Target, ribosomal RNA large subunit methyltransferase H from Desulfonatronum: MKSICCLAVGRLKTPHWVAAAEHYVKLISRFTRLDQSVVKDAPGHLSPEARNEFEGRALLVGLGPKDLLLGLDVRGHAYSSEGFSAAMAQWLEDPVRRPCFVIGGAYGLSPPVLDRSDRLISLGTMTLPHELARVVLFEQIYRAMTILRGTGYHH

Starting binder, a 75-residue minibinder: FNSRPSAKALRDFLLQLKYMLREIARIARRVRRARRRLRRSGGSEEAREEVEDREEHLAYAFEILIEAIEEFLAQ

The predicted pose of the binder on its target:
């Protein structure tokens, strides 16, 4: 069974977002394993551009050469639920690479991370807080898995 | 040919290297844990593949660090 990776800038801190993320990780575990890793936020006094570059290099170090990199960016491809489920099936069938979702910090993904990304994915054009975006991604991964297995969650 | 970096630029770069080295240290610890699992498994194929993948990741992470140093020196 192939696992899914999620690499993000910063740990979840807010108790209700921690609980929500754990809820969906547990549900996902019935289909596949979701491995989570974080890199540390850039120092708070750096300019936005410098923070973005700083966090981008940490993300690139955390990503292995065999990761299928799925970068979260508002300008990425916006899927329907059925489309995301079909894409997930294809990514999970990759014979070598393992799908790895990457979530940037407050200033998004740096150009080097965008260039390294095999796909850019959008959760919608509206801006979401960093922690909520992570919860939404996990819910969408769970939903995609239920569609693949034909369970009754998705309507 | 390079220009001389400002003291601020150098300090920011050294801080970036420190953060990258922290991540590399985490990867190195994962290699050590994977090697321990391999010994405990009696050499299972699954455990050998994990060690191989994590060792490859560690080498790759050092390449990224070197690239960052080279880019800074070329400025």
């Amino acid at each position: 069974m192939k696992s899914i990776c999620c690499l993000a800038v910063g740990r979840l801190k807010t108790p209700h977002w921690v609980a929500a993320a754990e809820h969906y990780v547990k549900l996902i575990s019935r289909f596949t394993r979701l491995d989570q890793s974080v890199v540390k936020d850039a120092p708070g006094h750096l300019s936005p551009e410098a923070r973005n570059e700083f966090e981008g290099r940490a993300l690139l170090v955390g990503l292995g050469p065999k990761d299928l990199l799925l970068g979260l960016d508002v300008r990425g491809h916006a899927y329907s639920s059925e489309g995301f489920s079909a894409a997930m099936a294809q990514w999970l069938e990759d014979p070598v690479r393992r799908p790895c979702f990457v979530i940037g910090g407050a200033y998004g993904l740096s150009p080097p991370v965008l260039d390294r990304s095999d796909r850019l994915i959008s959760l919608g054009t509206m801006t979401l807080p960093h922690e909520l975006a992570r919860v939404v991604l996990f819910e969408q991964i769970y939903r995609a898995m239920t569609i693949l297995r034909g369970t009754g969650y998705h309507h | 040919f390079n220009s001389r970096p400002s003291a601020k630029a150098l300090r920011d770069f050294l801080l970036q290297l420190k953060y990258m080295l922290r991540e590399i240290a985490r990867i190195a610890r994962r290699v050590r844990r994977a090697r321990r699992r391999l010994r405990r498994s009696g050499g299972s194929e699954e455990a050998r593949e994990e060690v191989e993948d994590r060792e490859e990741h560690l080498a790759y992470a050092f390449e990224i660090l070197i690239e960052a140093i080279e880019e800074f020196l070329a400025q």

The site on the target comprised a strand (S37 to V39), a loop running from K40 past P43 to L46, a helix face (A50, E53, F54, R57, A58, L60, V61, G62) and the following loop (L63 to K66). The binder met it with two helices. All structures and binding effects described here were computed, not measured.

Round 1 made the change R30->N in binder helix 1, where the arginine grazed target S37. The predicted hold on the target stayed as it was with the starting design, which remained the current lead. N30 made no lasting contact, suggesting that this edge position contributed little.

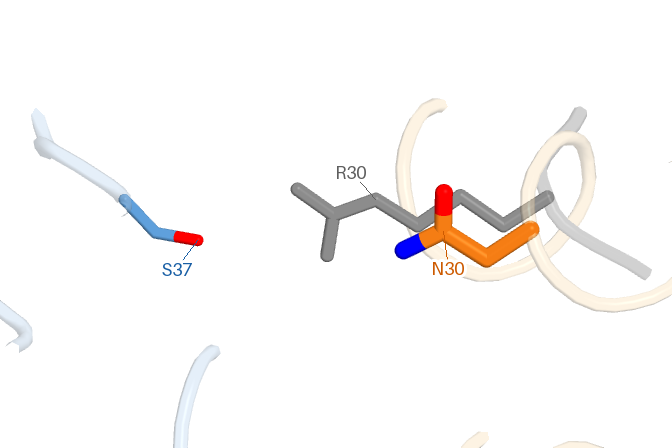
R30->N near target S37, with the old side chain in gray, the new one in orange and target residues in blue. The close-ups each come from a single predicted structure, whose polar contacts are dashed; some don't hold up in repeat predictions, and the text doesn't count them.

Round 2 tried I27->F in helix 1, where the isoleucine rested against target V61. Predicted binding was worse than that of the current lead. The variant could not be placed reliably on the target, perhaps because a rigid ring did not fit the space beside V61.

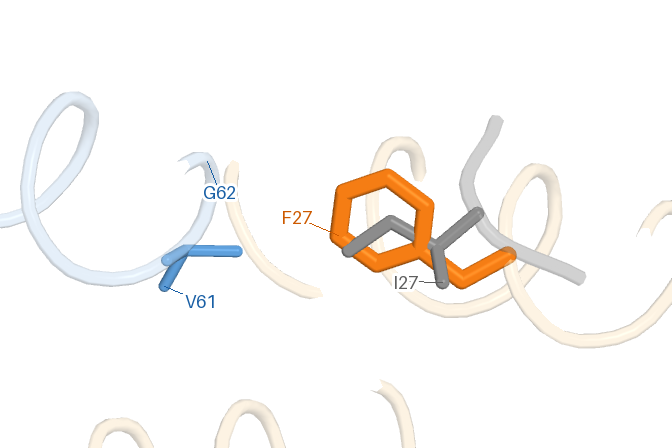
I27->F with target V61 and G62.

In round 3, Y19->I replaced a helix 1 tyrosine lying against target K40 and F54. The change decreased predicted affinity. I19 touched the same residues and binder H57 gained a hydrogen bond to the target G64 backbone, but binder L15 lost target P43 and binder E23 lost target V61. A wholly nonpolar side chain may have been a poor neighbor for the lysine.

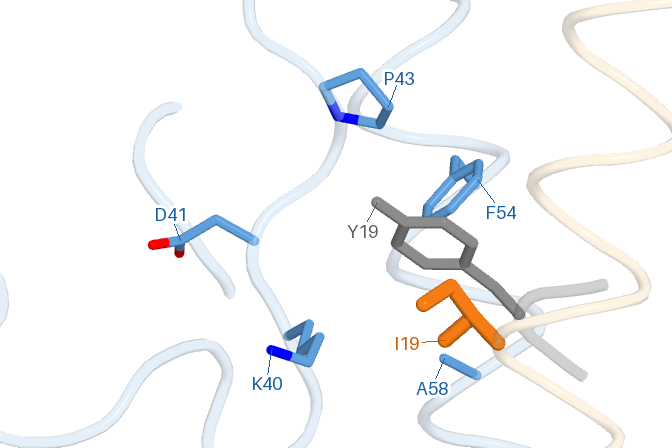
Y19->I with target K40, D41, P43, F54 and A58.

Round 4 made Q16->R in helix 1, where the glutamine touched target F54 and R57 and hydrogen-bonded to the latter. The modelled hold was looser than the current lead's. R16 formed a salt bridge with target E53, but the hydrogen bond disappeared, as did binder A68's contact with R57. Placing a positive charge beside that target arginine probably cost more than the bridge returned.

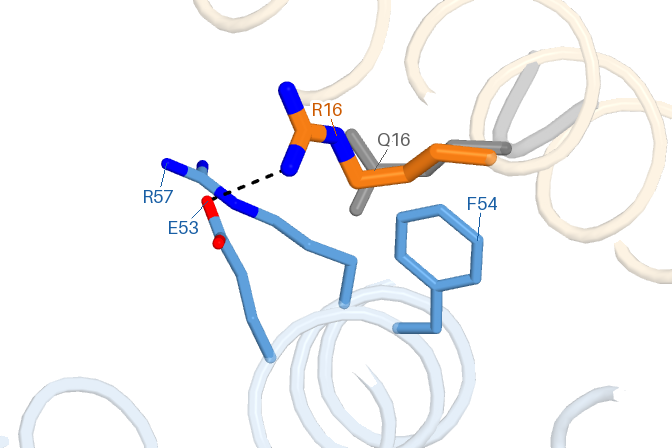
Q16->R with target E53, F54 and R57.

Round 5 tried Y19->E, again replacing the tyrosine against target K40 and F54. Predicted binding was far better, and this variant became the current lead. E19 kept both contacts, while binder L15 lost target P43. No salt bridge appeared, so the contacts alone did not explain the gain, though a negative charge near K40 plausibly helped in a way that isoleucine could not.

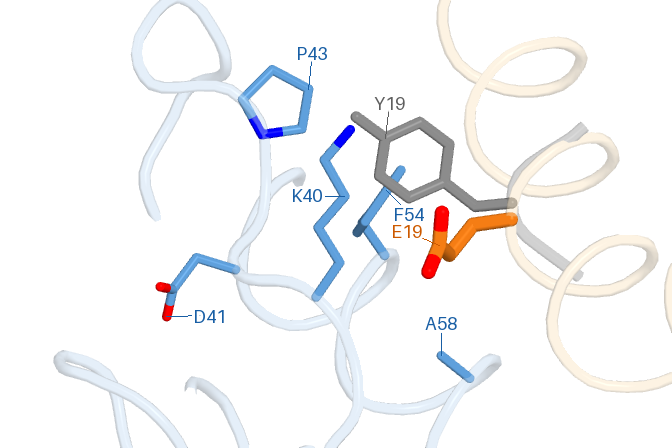
Y19->E with target K40, D41, P43, F54 and A58.

In round 6, Q16->I replaced a glutamine that now touched target E53, F54 and R57, still with its hydrogen bond to R57. The change increased predicted affinity and was carried forward. I16 kept those neighbors without the hydrogen bond, although binder L15 lost target F54 and binder E23 lost target V39. An uncharged, nonpolar side chain likely suited the F54 ring and the aliphatic stem of R57.

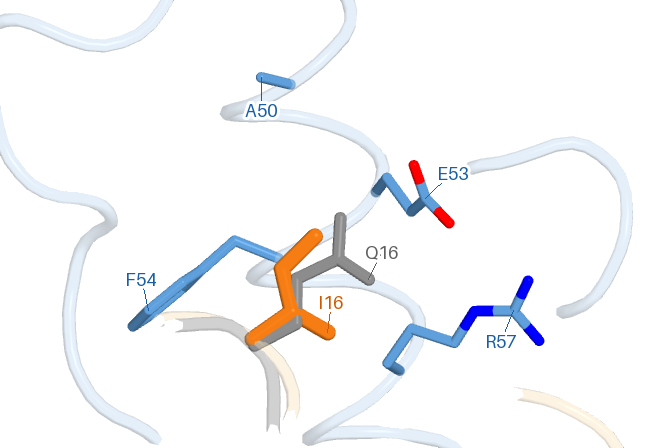
Q16->I with target A50, E53, F54 and R57.

Round 7 made I64->L in helix 2, where the isoleucine sat against target L60 and V61. The computed hold was essentially unchanged, and the current lead stayed. L64 covered the same pair, so this hydrophobic patch seemed to accept either isomer.

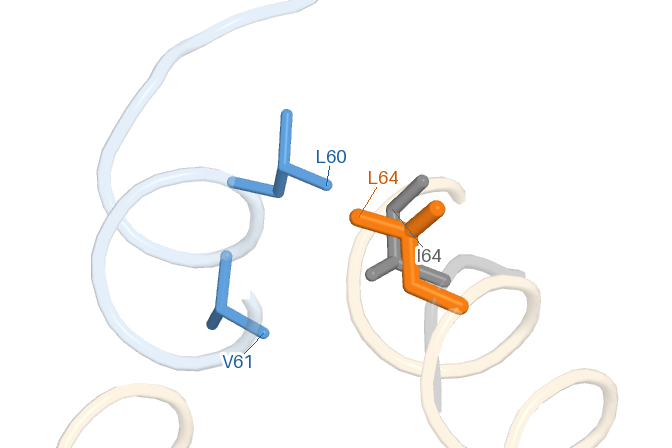
I64->L with target L60 and V61.

Round 8 combined R26->K/Y60->S/I64->L. R26, in helix 1, had brushed target V38; in helix 2, Y60 lay against target G64 and P65, and I64 against target L60 and V61. Predicted binding was better, and all three changes entered the current lead. K26 hydrogen-bonded to the V38 backbone, S60 only skimmed P65, and L64 kept the isoleucine's partners. Binder E23 regained target V39, while binder E56 lost its salt bridge to target K66. Since I64->L alone had been neutral, the new hydrogen bond or the removal of the bulky tyrosine may have mattered, but neither was tested separately.

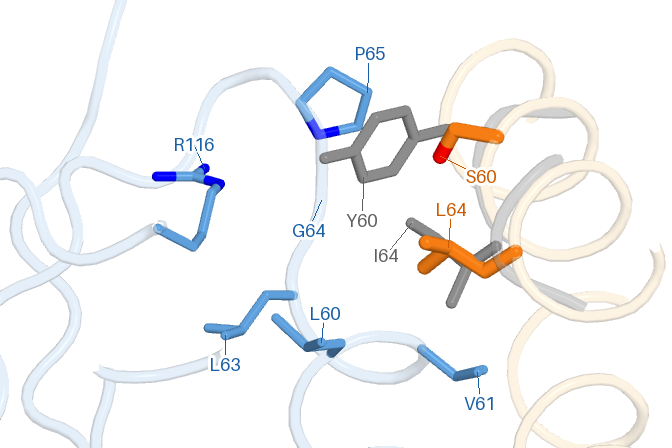
I64->L and Y60->S with target L60, V61, L63, G64, P65 and R116.

Round 9 tried D53->E/A61->Q/A68->L, all in helix 2. D53 had formed a salt bridge with target K66, A61 had grazed target V61, and A68 had touched target R57. The changes sharply decreased predicted affinity, and no dependable bound arrangement emerged. Each lengthened a side chain facing the target, so crowding was plausible, though no single change could be blamed.

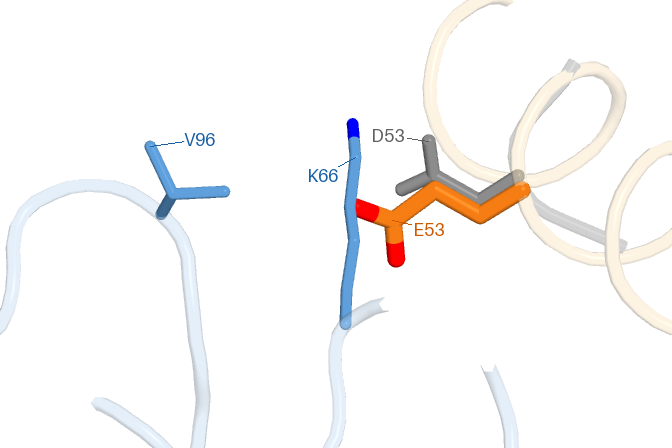
D53->E, with the variant laid onto the earlier design's pose, beside target K66 and V96.

Round 10 made I24->M in helix 1, where the isoleucine only just reached target V61. The predicted hold matched the current lead's, and the change was not kept. M24 was equally marginal, its extra length apparently finding nothing more to cover.

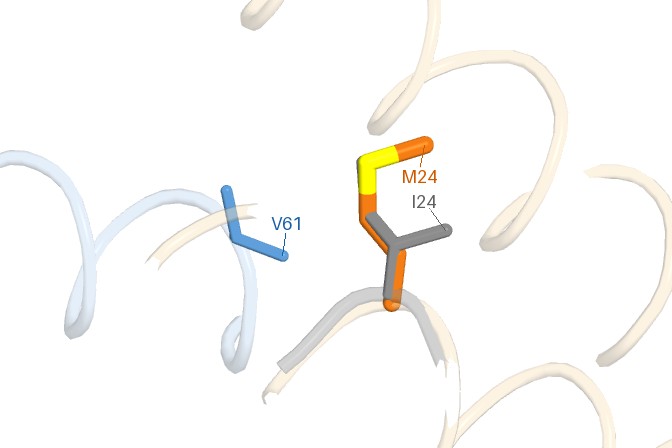
I24->M with target V61.

In round 11, D12->L replaced a helix 1 aspartate resting against target L46. Modelled binding was on par with that of the current lead, which stayed. L12 touched both L46 and target A50, and binder L15 regained target F54. The added nonpolar contact may have been too peripheral to matter.

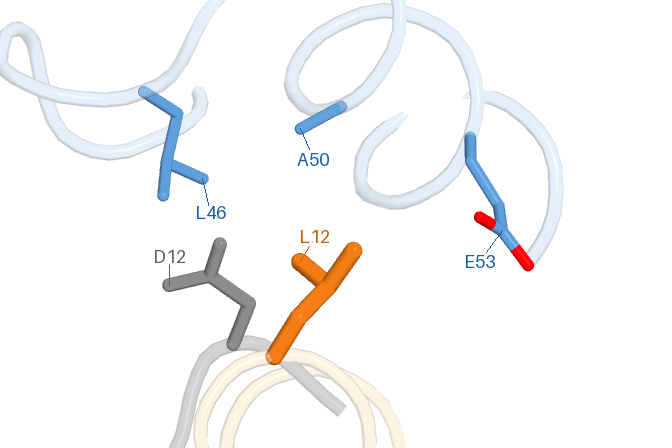
D12->L with target L46, A50 and E53.

Round 12 combined A7->P/R54->A/E63->Q, the first in helix 1 and the others in helix 2, none with a persistent target contact. The changes did not appreciably alter predicted affinity and were dropped. The new residues also stayed clear of the target, which probably explained the result, although binder L15 again reached target F54.

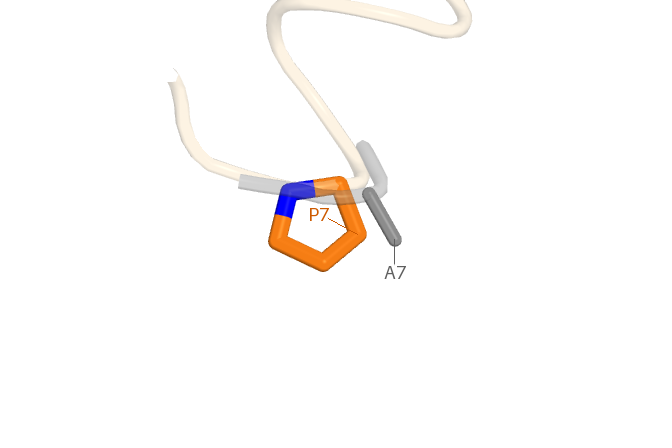
A7->P, with no target residue close enough to be drawn.

Round 13 tried E71->D in helix 2, where the glutamate formed a salt bridge with target R57. The expected hold stayed as it was, and so did the current lead. D71 preserved the bridge, and binder L15 touched target F54. Either acid seemed long enough to reach the flexible arginine.

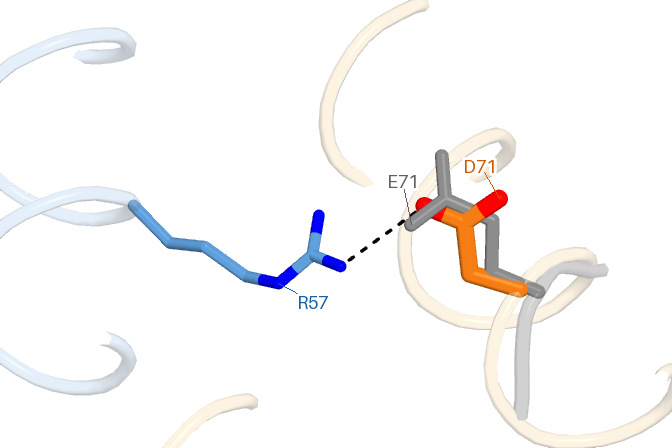
E71->D with target R57.

Round 14 made I27->M, replacing the helix 1 isoleucine against target V61. Predicted binding was worse than the current lead's. M27 still touched V61, and binder H57 gained a hydrogen bond to the target G64 backbone, so the contacts did not account for the loss. Taken with the phenylalanine result, it suggested a preference for isoleucine's compact, branched shape.

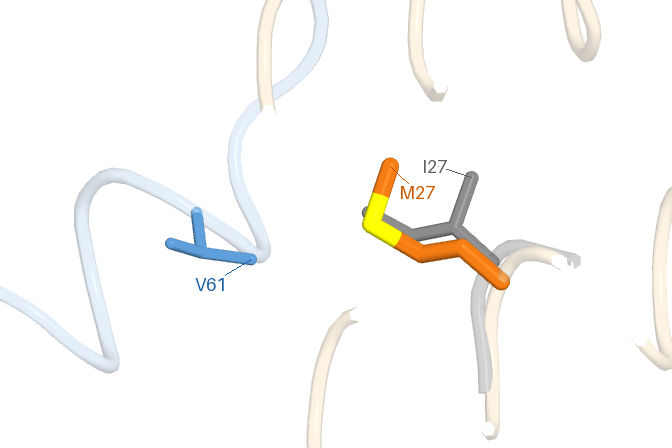
I27->M with target V61.

Round 15 combined F1->S/E23->Q/S60->A. F1, in the binder's terminal loop, had no stable target contact; E23, in helix 1, lay against target V39, A58 and V61; and S60, in helix 2, skimmed target P65. Predicted affinity was about the same, and the set was not kept. S1 stayed clear and A60 remained marginal, while Q23 lost A58 but hydrogen-bonded to the target V38 backbone. Binder E19 gained a hydrogen bond to the target K40 backbone, and binder L15 reached target F54. The charge at position 23 appeared dispensable, at least in this combination.

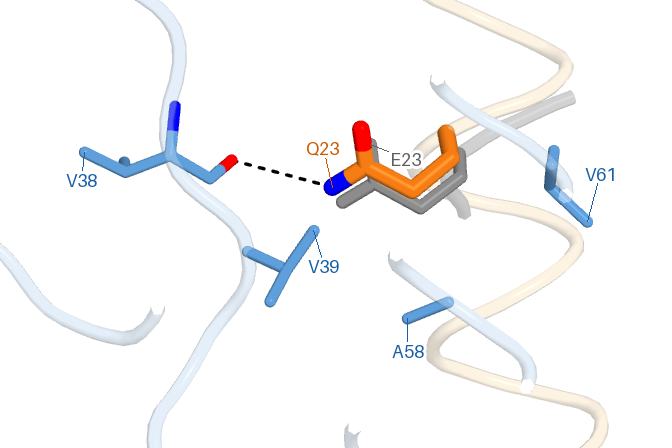
E23->Q with target V38, V39, A58 and V61.

Round 16 tried E19->Y/R22->E/H57->F. In helix 1, E19 had touched target K40 and F54, and R22 had held a like charge near K40. In helix 2, H57 had lain along target G62 to P65, hydrogen-bonding to the backbone of target V61 and L63. The predicted hold was far looser than the current lead's.

Y19 hydrogen-bonded to the target D41 backbone and touched target A42, P43 and F54. E22 formed a salt bridge with K40, but binder K18 now sat near that lysine. F57 covered the same loop without the hydrogen bonds, while binder D12 lost target L46, binder E23 lost target A58, and binder L15 gained F54. Undoing round 5 and losing histidine's polar ring were both plausible causes, but could not be separated.

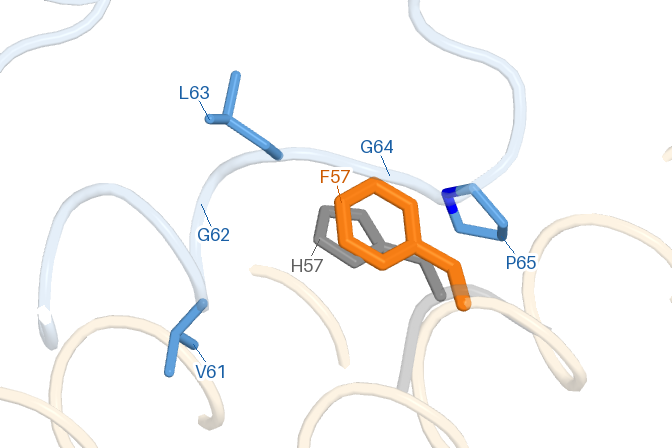
H57->F with target V61, G62, L63, G64 and P65.

Round 17 made E23->D/I24->F/L64->F. In helix 1, E23 had touched target V39, A58 and V61, and I24 had grazed V61; in helix 2, L64 had covered target L60 and V61. Predicted binding was far worse, and the complex could not be modelled with confidence. The added rings may have crowded V61, or the shorter acid may have fallen short of its partners.

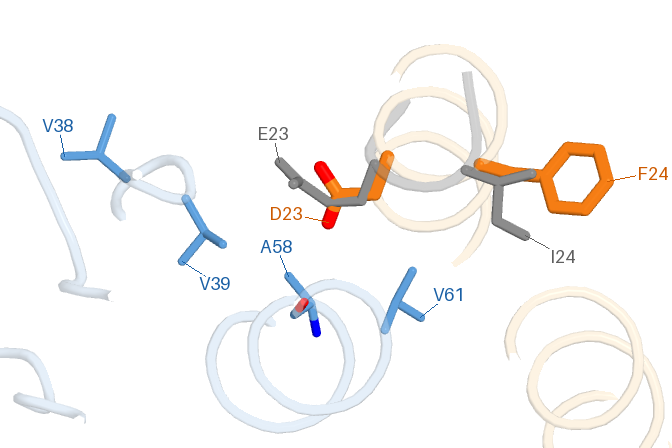
E23->D and I24->F, with the variant laid onto the earlier design's pose, beside target V38, V39, A58 and V61.

In round 18, L15->I replaced a helix 1 leucine in faint contact with target P43, H45, L46 and F54. The change left predicted affinity about level and was not kept. I15 settled against L46 and F54, but as in earlier rounds, firmer contact from this position seemed to add little.

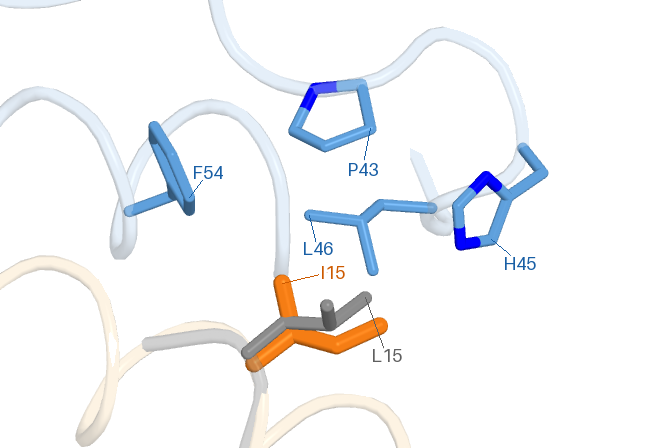
L15->I with target P43, H45, L46 and F54.

The best design overall came from round 8 and carried Q16->I/Y19->E/R26->K/Y60->S/I64->L. It had a confidently modelled interface and was predicted to bind far better than the start.

Final binder: FNSRPSAKALRDFLLILKEMLREIAKIARRVRRARRRLRRSGGSEEAREEVEDREEHLASAFELLIEAIEEFLAQ

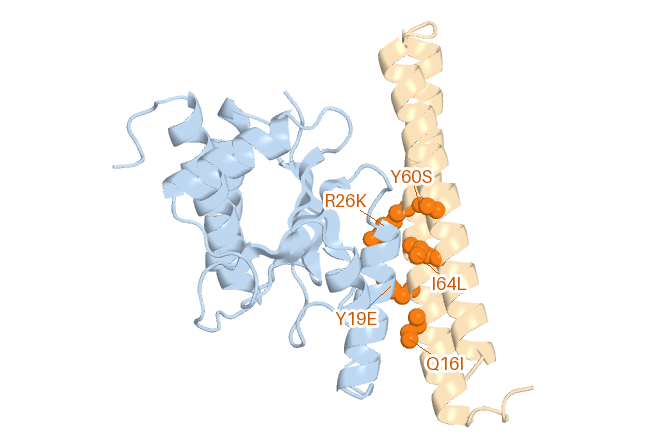
The whole final complex, with the target in pale blue, the binder in pale orange and side chains that differ from the start as orange spheres.

For this target, the predictions favored glutamate at binder position 19, beside target K40 and F54, and isoleucine at position 16, against target F54 and R57. Around target V61 they favored aliphatic side chains: isoleucine at binder position 27 and either leucine or isoleucine at 64, alongside binder M20, which was never varied. Either acid served at position 71, opposite target R57. Binder K26 and H57 supplied hydrogen bonds to the target backbone, binder D53 paired with target K66, and a small residue sufficed at position 60, although none of these was tested alone. Binder positions 12, 15, 24 and 30 tolerated the single changes tried.

The predictions disfavored arginine at binder position 16, isoleucine or tyrosine in place of glutamate at 19, and phenylalanine or methionine at 27. They also went against combinations that enlarged several side chains facing target R57, V61 or K66. An added salt bridge or hydrogen bond did not by itself signal stronger predicted binding.